Target, a DUF3263 domain-containing protein from Gordonia (possibly a single domain of it): MARSATVGHADELIRFARAWAPFGGPGDEVFVTFGVGQAEFYQRVMSALATNSGGLPVCEAADLQRHCRRQLALLRAGARPSR

Starting binder, a 126-residue nanobody: QVQLQESGGGLVQAGGSLRLSCAASGGTSSLKAMAWFRQAPGKAREFAAGIHLELGVTDYEDSVKGRFTISRDNAKNTMYLQMNSLKPEDTAVYYCAAIKSLFVPSRNSLSGWDYWGKGTQVTVSS

The site comprised target helix residues R15, R18 to A21, C59, E60, D63, L64 and H67, and loop residues P22, F23, G24 and R83. Numbering is sequential along each chain and follows no antibody scheme. All structures and outcomes below are unverified predictions of a structural model, not measurements. Each mutant was made from, and compared with, the best design so far, called the reference.

## Mutant 1

In E54D+I99S, binder E54 (CDR2) had formed a salt bridge with target R18, and I99 (CDR3) had grazed target P22. The mutant was inferior by the score and could not be placed confidently on the target. Aspartate may have been too short to reach the arginine, or serine may have left a gap beside the proline.

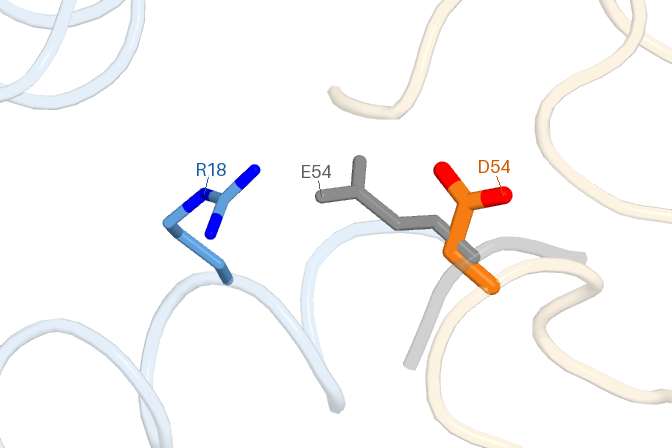
E54D near target R18, with the old side chain in gray, the new one in orange and target residues in blue. Dashes in these pictures mark polar contacts in a single prediction; the text goes by what most predictions agree on, which may be fewer bonds.

## Mutant 2

G50F+D59E changed two CDR2 residues. G50 had lightly touched target F23, while D59 lay against target W20 and F23 and paired with target R83. A large loss was predicted, with no reliable binding pose. Both replacements added bulk near the target's F23 ring, so crowding was a plausible cause.

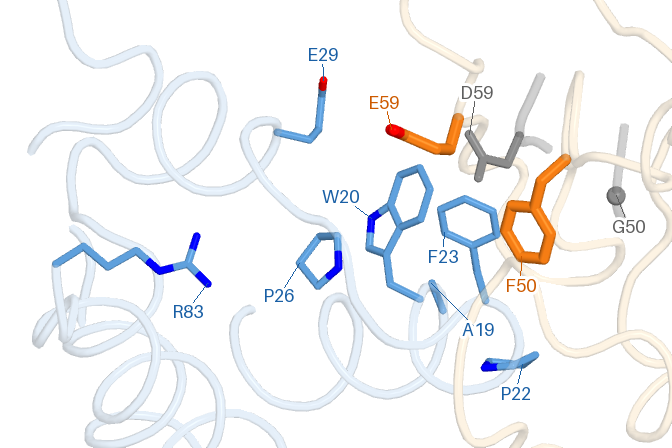
G50F+D59E with target W20, P22, F23, R83 and neighbors.

## Mutant 3

A33L+D59S replaced a CDR1 alanine resting on target P22 and F23, along with the aspartate paired with target R83. The calculation disfavored it and gave no dependable pose. Serine cannot form the salt bridge, and leucine may have been too large for the alanine's space.

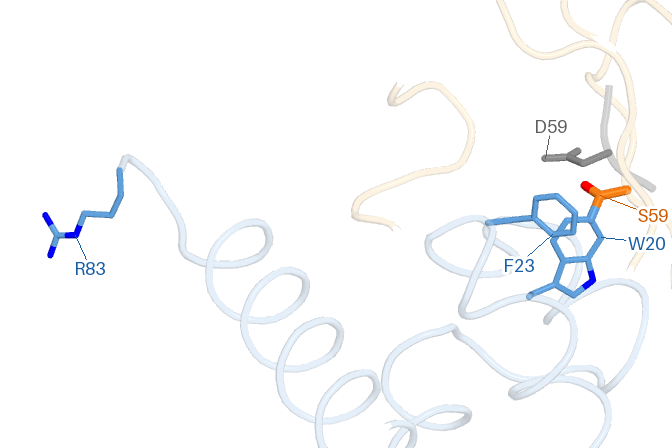
D59S beside target W20, F23 and R83.

## Mutant 4

I51V+L55K+D59N lay wholly in CDR2. I51 had brushed target F23, L55 had covered target R18 and A19, and D59 had contacted target W20, F23 and R83. The combination was computed to be unfavorable, and its placement was uncertain. Removing an acid and adding a lysine probably suited this arginine-bearing surface poorly.

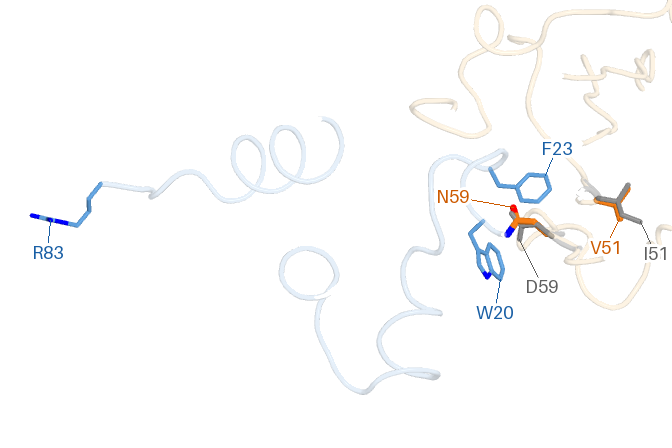
I51V+D59N near target W20, F23 and R83.

## Mutant 5

Before L55D+F103Q+W113M, binder L55 had rested on target R18 and A19. In CDR3, F103 had met target H67 and R70, and W113 target F23. The mutations were predicted to destabilize the complex greatly, and no trustworthy pose emerged. Losing so much hydrophobic and aromatic surface at once may have been responsible.

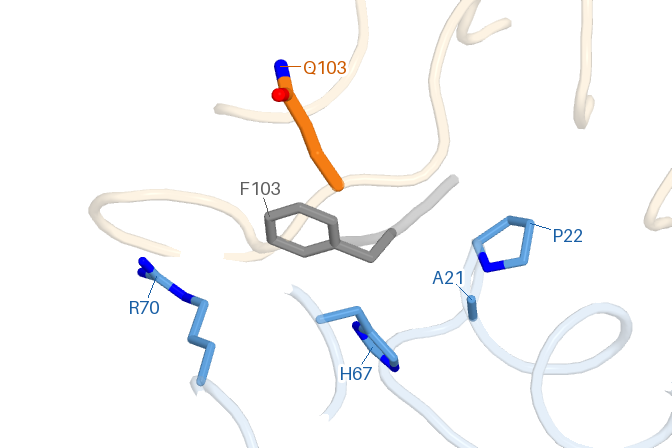
F103Q, laid onto the reference pose, with target A21, P22, H67 and R70.

## Mutant 6

G50S+F103D altered the glycine at the edge of target F23 and the ring lying on target H67 and R70. This mutant was far inferior by the score, and its binding mode was unresolved. Even serine might have crowded position 50, while aspartate placed a charge where a ring had packed, not far from the target's acidic residues.

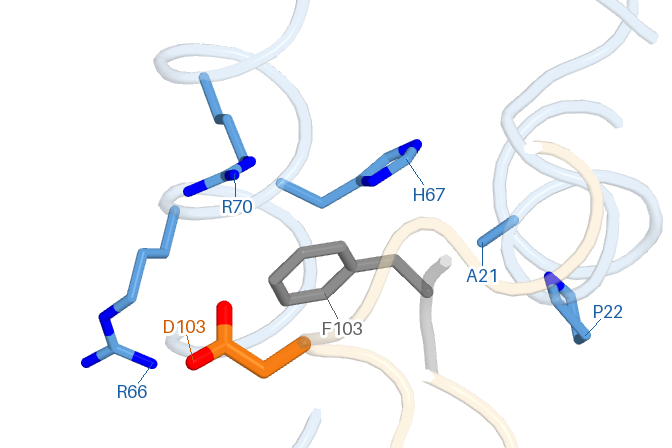
F103D, laid onto the reference pose, with target A21, P22, R66, H67 and R70.

## Mutant 7

In H52N+V57P, both in CDR2, the histidine had contacted target A19 and P22, and the valine target A19 and W20. The calculation strongly favored the pair, which became the reference.

N52 hydrogen-bonded to the backbone of target R18 and A19, and P57 kept the valine's contacts. Binder F103 left target R70 and gained E60 and D63, while binder K32 came near the like-charged target R18. Asparagine's amide may have satisfied exposed carbonyls at the helix end, and proline may have stiffened CDR2, but neither mutation was tested alone.

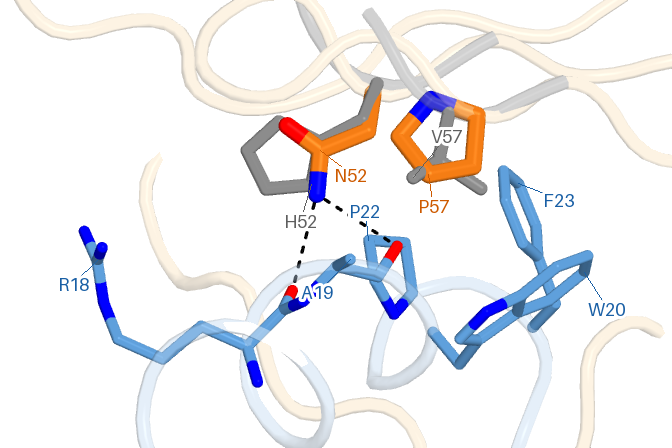
H52N+V57P against target R18, A19, W20, P22 and F23.

## Mutant 8

K32D+G50L+F103I spanned all three CDRs. K32 had paired with target E60 while sitting near target R18, G50 had skirted target F23, and F103 had lain against target A21, E60, D63, L64 and H67. The result was a large predicted loss without a credible pose. Charge reversal beside the glutamate, bulk at position 50 and loss of the ring could each have contributed.

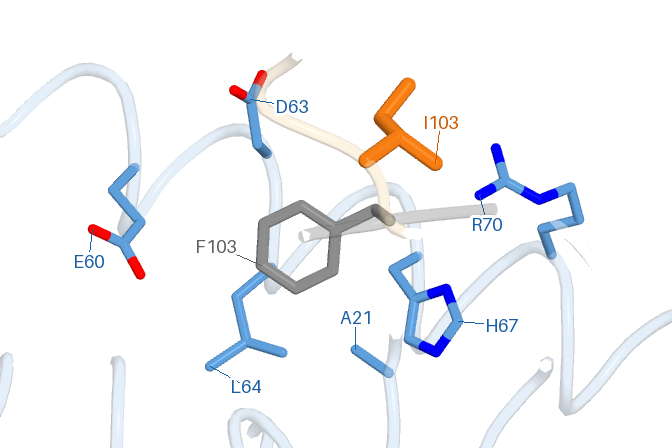
F103I, laid onto the reference pose, with target A21, E60, D63, L64, H67 and R70.

## Mutant 9

I99K+P105T+S106P was confined to CDR3. I99 had only grazed target P22, P105 had rested on target R70, and S106 had brushed target G24, P81 and S82. The combination was predicted to stabilize the complex greatly and was carried forward with H52N+V57P as the reference.

T105 formed backbone-to-backbone hydrogen bonds with target A21 and G24, and both it and K99 leaned on target P22. P106 remained peripheral. Binder L102 gained a backbone hydrogen bond to target E60, while binder K32 lost both its salt bridge to that residue and its proximity to target R18. Replacing P105 freed a backbone NH, and the new proline may have held the loop in shape, although the individual contributions were not separated.

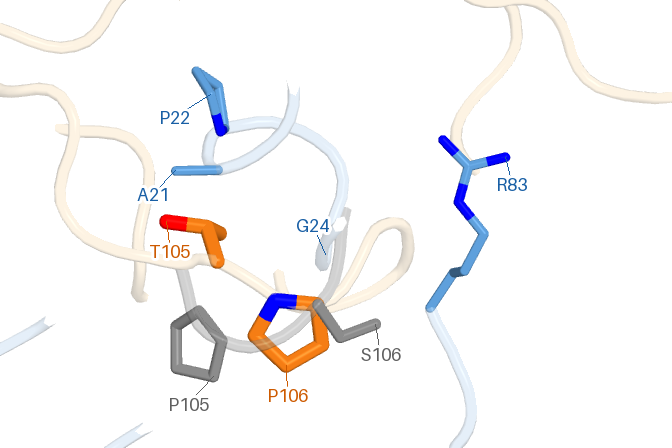
P105T+S106P with target A21, P22, G24 and R83, the old binder laid onto the new pose.

## Mutant 10

In P57V+T58Y+V104S, binder P57 had covered target A19 and W20, and T58 had brushed W20. V104 had contacted target A21, G24 and H67, with a backbone hydrogen bond to target D63. The mutant was computed to be unfavorable.

Positions 57 and 58 kept their contacts. S104 hydrogen-bonded to target H67 but lost G24 and D63, and the bond from binder L102 to target E60 disappeared. A new polar contact may not have compensated for a looser fit of CDR3.

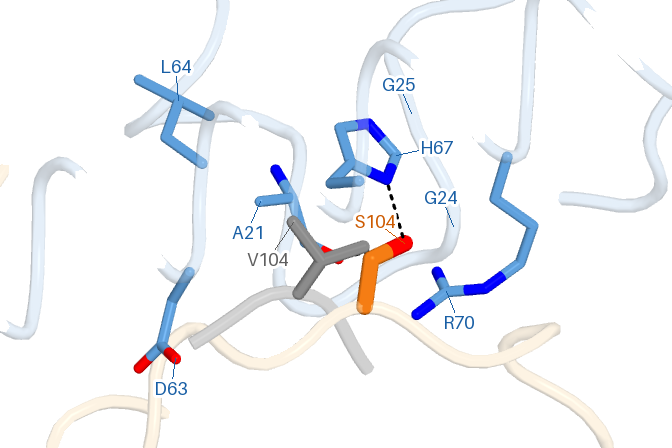
V104S among target A21, G24, D63, H67 and neighbors.

## Mutant 11

G50A+K99S changed the glycine bordering target F23 and the lysine lying on target P22. It was heavily disfavored by the calculation, which found no convincing pose. Position 50 may have lacked room even for a methyl group, but the loss of lysine's long aliphatic stem could equally have mattered.

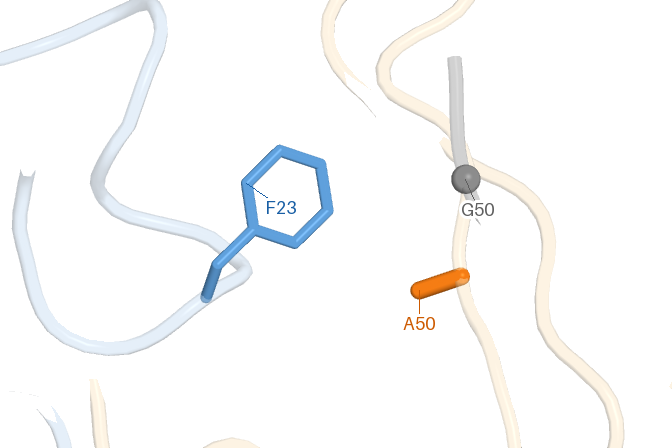
G50A next to target F23.

## Mutant 12

P57V+S101G+P106D replaced the proline on target A19 and W20 and two marginal CDR3 residues, S101 near target E60 and P106 near target G24 and R83. The score was essentially unchanged, and the reference was retained.

V57 kept the proline's contacts, G101 made no steady contact, and D106 only grazed target G24. Neither proline therefore appeared essential here. Binder L102 again lost its bond to target E60, so that loss alone was unlikely to explain mutant 10.

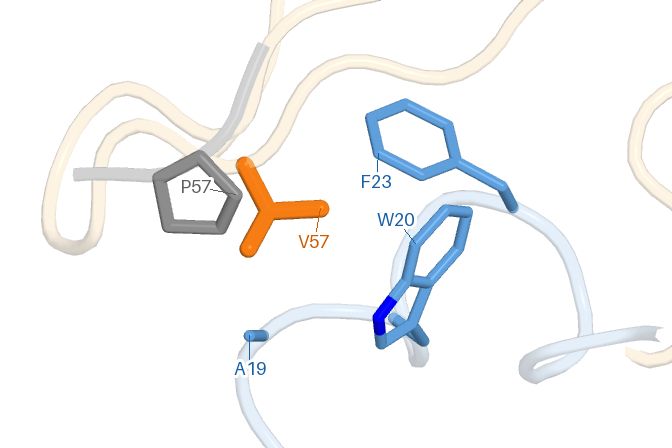
P57V against target A19, W20 and F23.

## Mutant 13

Before N52L+E54V+F103Y, binder N52 had bonded to the backbone of target R18 and A19 and touched target F23. E54 had paired with target R18, and F103 had contacted target C59, E60 and D63. The mutant was computed to be highly unfavorable and had no well-defined pose. Leucine and valine side chains cannot make those polar links, a likely cause, though tyrosine's hydroxyl may also have interfered.

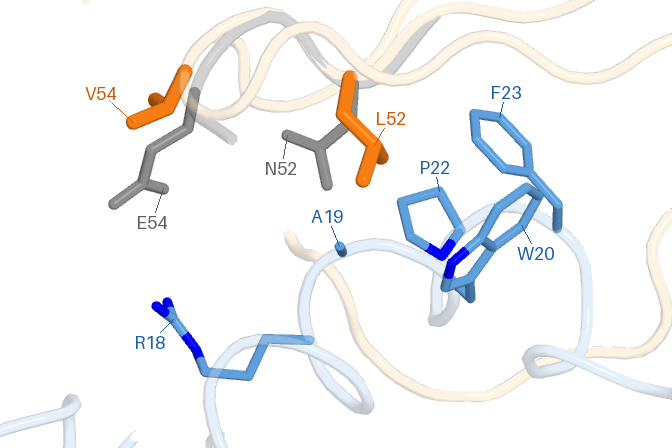
N52L+E54V, laid onto the reference pose, with target R18, A19, W20, P22 and F23.

## Mutant 14

In G50N+L102I+F103I, binder G50 had bordered target F23. L102 had lain on target R18 and P22, its backbone bonded to target E60, and F103 on target C59, E60 and D63. Marked destabilization was predicted, and the binder could not be reliably positioned. Adjacent beta-branched residues may have distorted CDR3, or asparagine may have crowded the glycine's site.

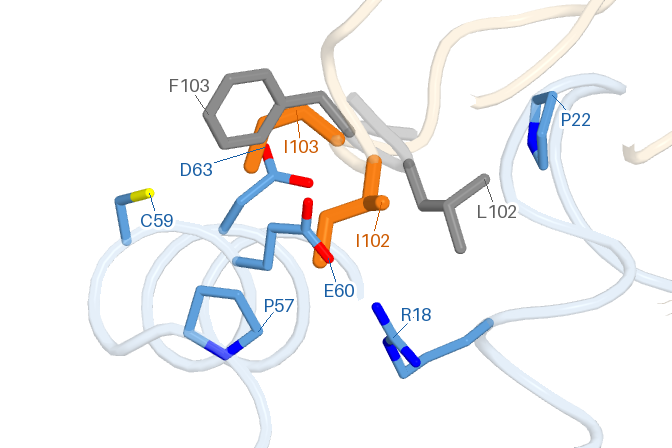
L102I+F103I, laid onto the reference pose, with target R18, P22, C59, E60 and D63.

## Mutant 15

P57H+T105V+R107Q altered the proline on target A19 and W20 and the threonine backbone-bonded to target A21 and G24. It also replaced R107, which lay on target F23 and R83 despite sharing the latter's charge. A loss was predicted.

The pose shifted. H57 additionally reached target F23, but V105 and Q107 merely brushed target R70, and binder E54 approached the like-charged target E60. Valine retains a backbone NH, so the missing bonds probably reflected displacement of the loop, whose cause the contacts did not reveal.

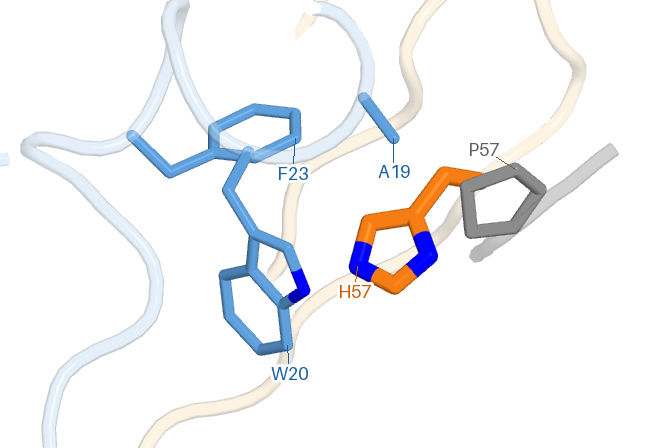
P57H beside target A19, W20 and F23.

## Mutant 16

F103K+R107D replaced the ring on target C59, E60 and D63 and the arginine on target F23 and R83. By the score, it was far inferior to the reference.

K103 touched only target D63 and formed no salt bridge. D107 paired with target R70 but left F23 and R83, and binder A33 lost target P22. Complementary charges apparently could not replace the packing of the original side chains.

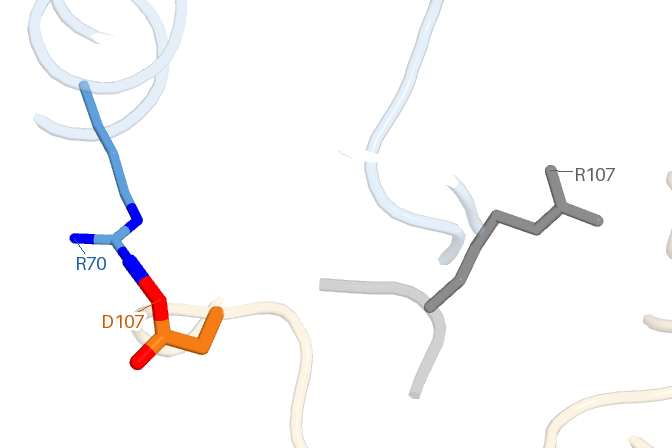
R107D with target R70, the old binder laid onto the new pose.

## Final design and requirements of the site

The best design was mutant 9, carrying H52N+V57P+I99K+P105T+S106P. It was far superior to the start by the score, with a confidently predicted interface.

Final sequence: QVQLQESGGGLVQAGGSLRLSCAASGGTSSLKAMAWFRQAPGKAREFAAGINLELGPTDYEDSVKGRFTISRDNAKNTMYLQMNSLKPEDTAVYYCAAKKSLFVTPRNSLSGWDYWGKGTQVTVSS

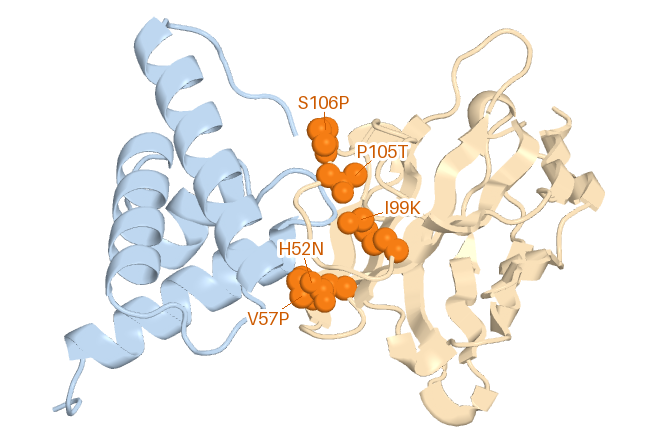
The final complex, with the target in pale blue, the binder in pale orange and side chains that differ from the start as orange spheres.

The predictions favored a binder that enclosed target P22 and F23 and hydrogen-bonded to the backbone around them. Binder A33, K99, L102 and T105 covered the proline, while framework F47, N52, D59 and R107 met the phenylalanine. The backbone bonds came from a small amide side chain at binder position 52 and the main chain of a non-proline residue, threonine, at 105. Acids at binder positions 54 and 59 paired with target R18 and R83, and hydrophobic L55, L102, F103 and V104 lay along the helices. Position 57 accepted proline or valine, and 101 and 106 appeared tolerant.

Every mutant that replaced binder G50 or F103 showed a large predicted loss, and all that altered E54, L55, D59, V104 or R107, or put serine at 99, were also disfavored. Because mutations always came in groups, these were associations. Within that limit, the predictions favored keeping glycine at 50, phenylalanine at 103 and both acids, and avoiding added bulk beside A33 or G50 and any trade of established packing for a lone hydrogen bond or salt bridge.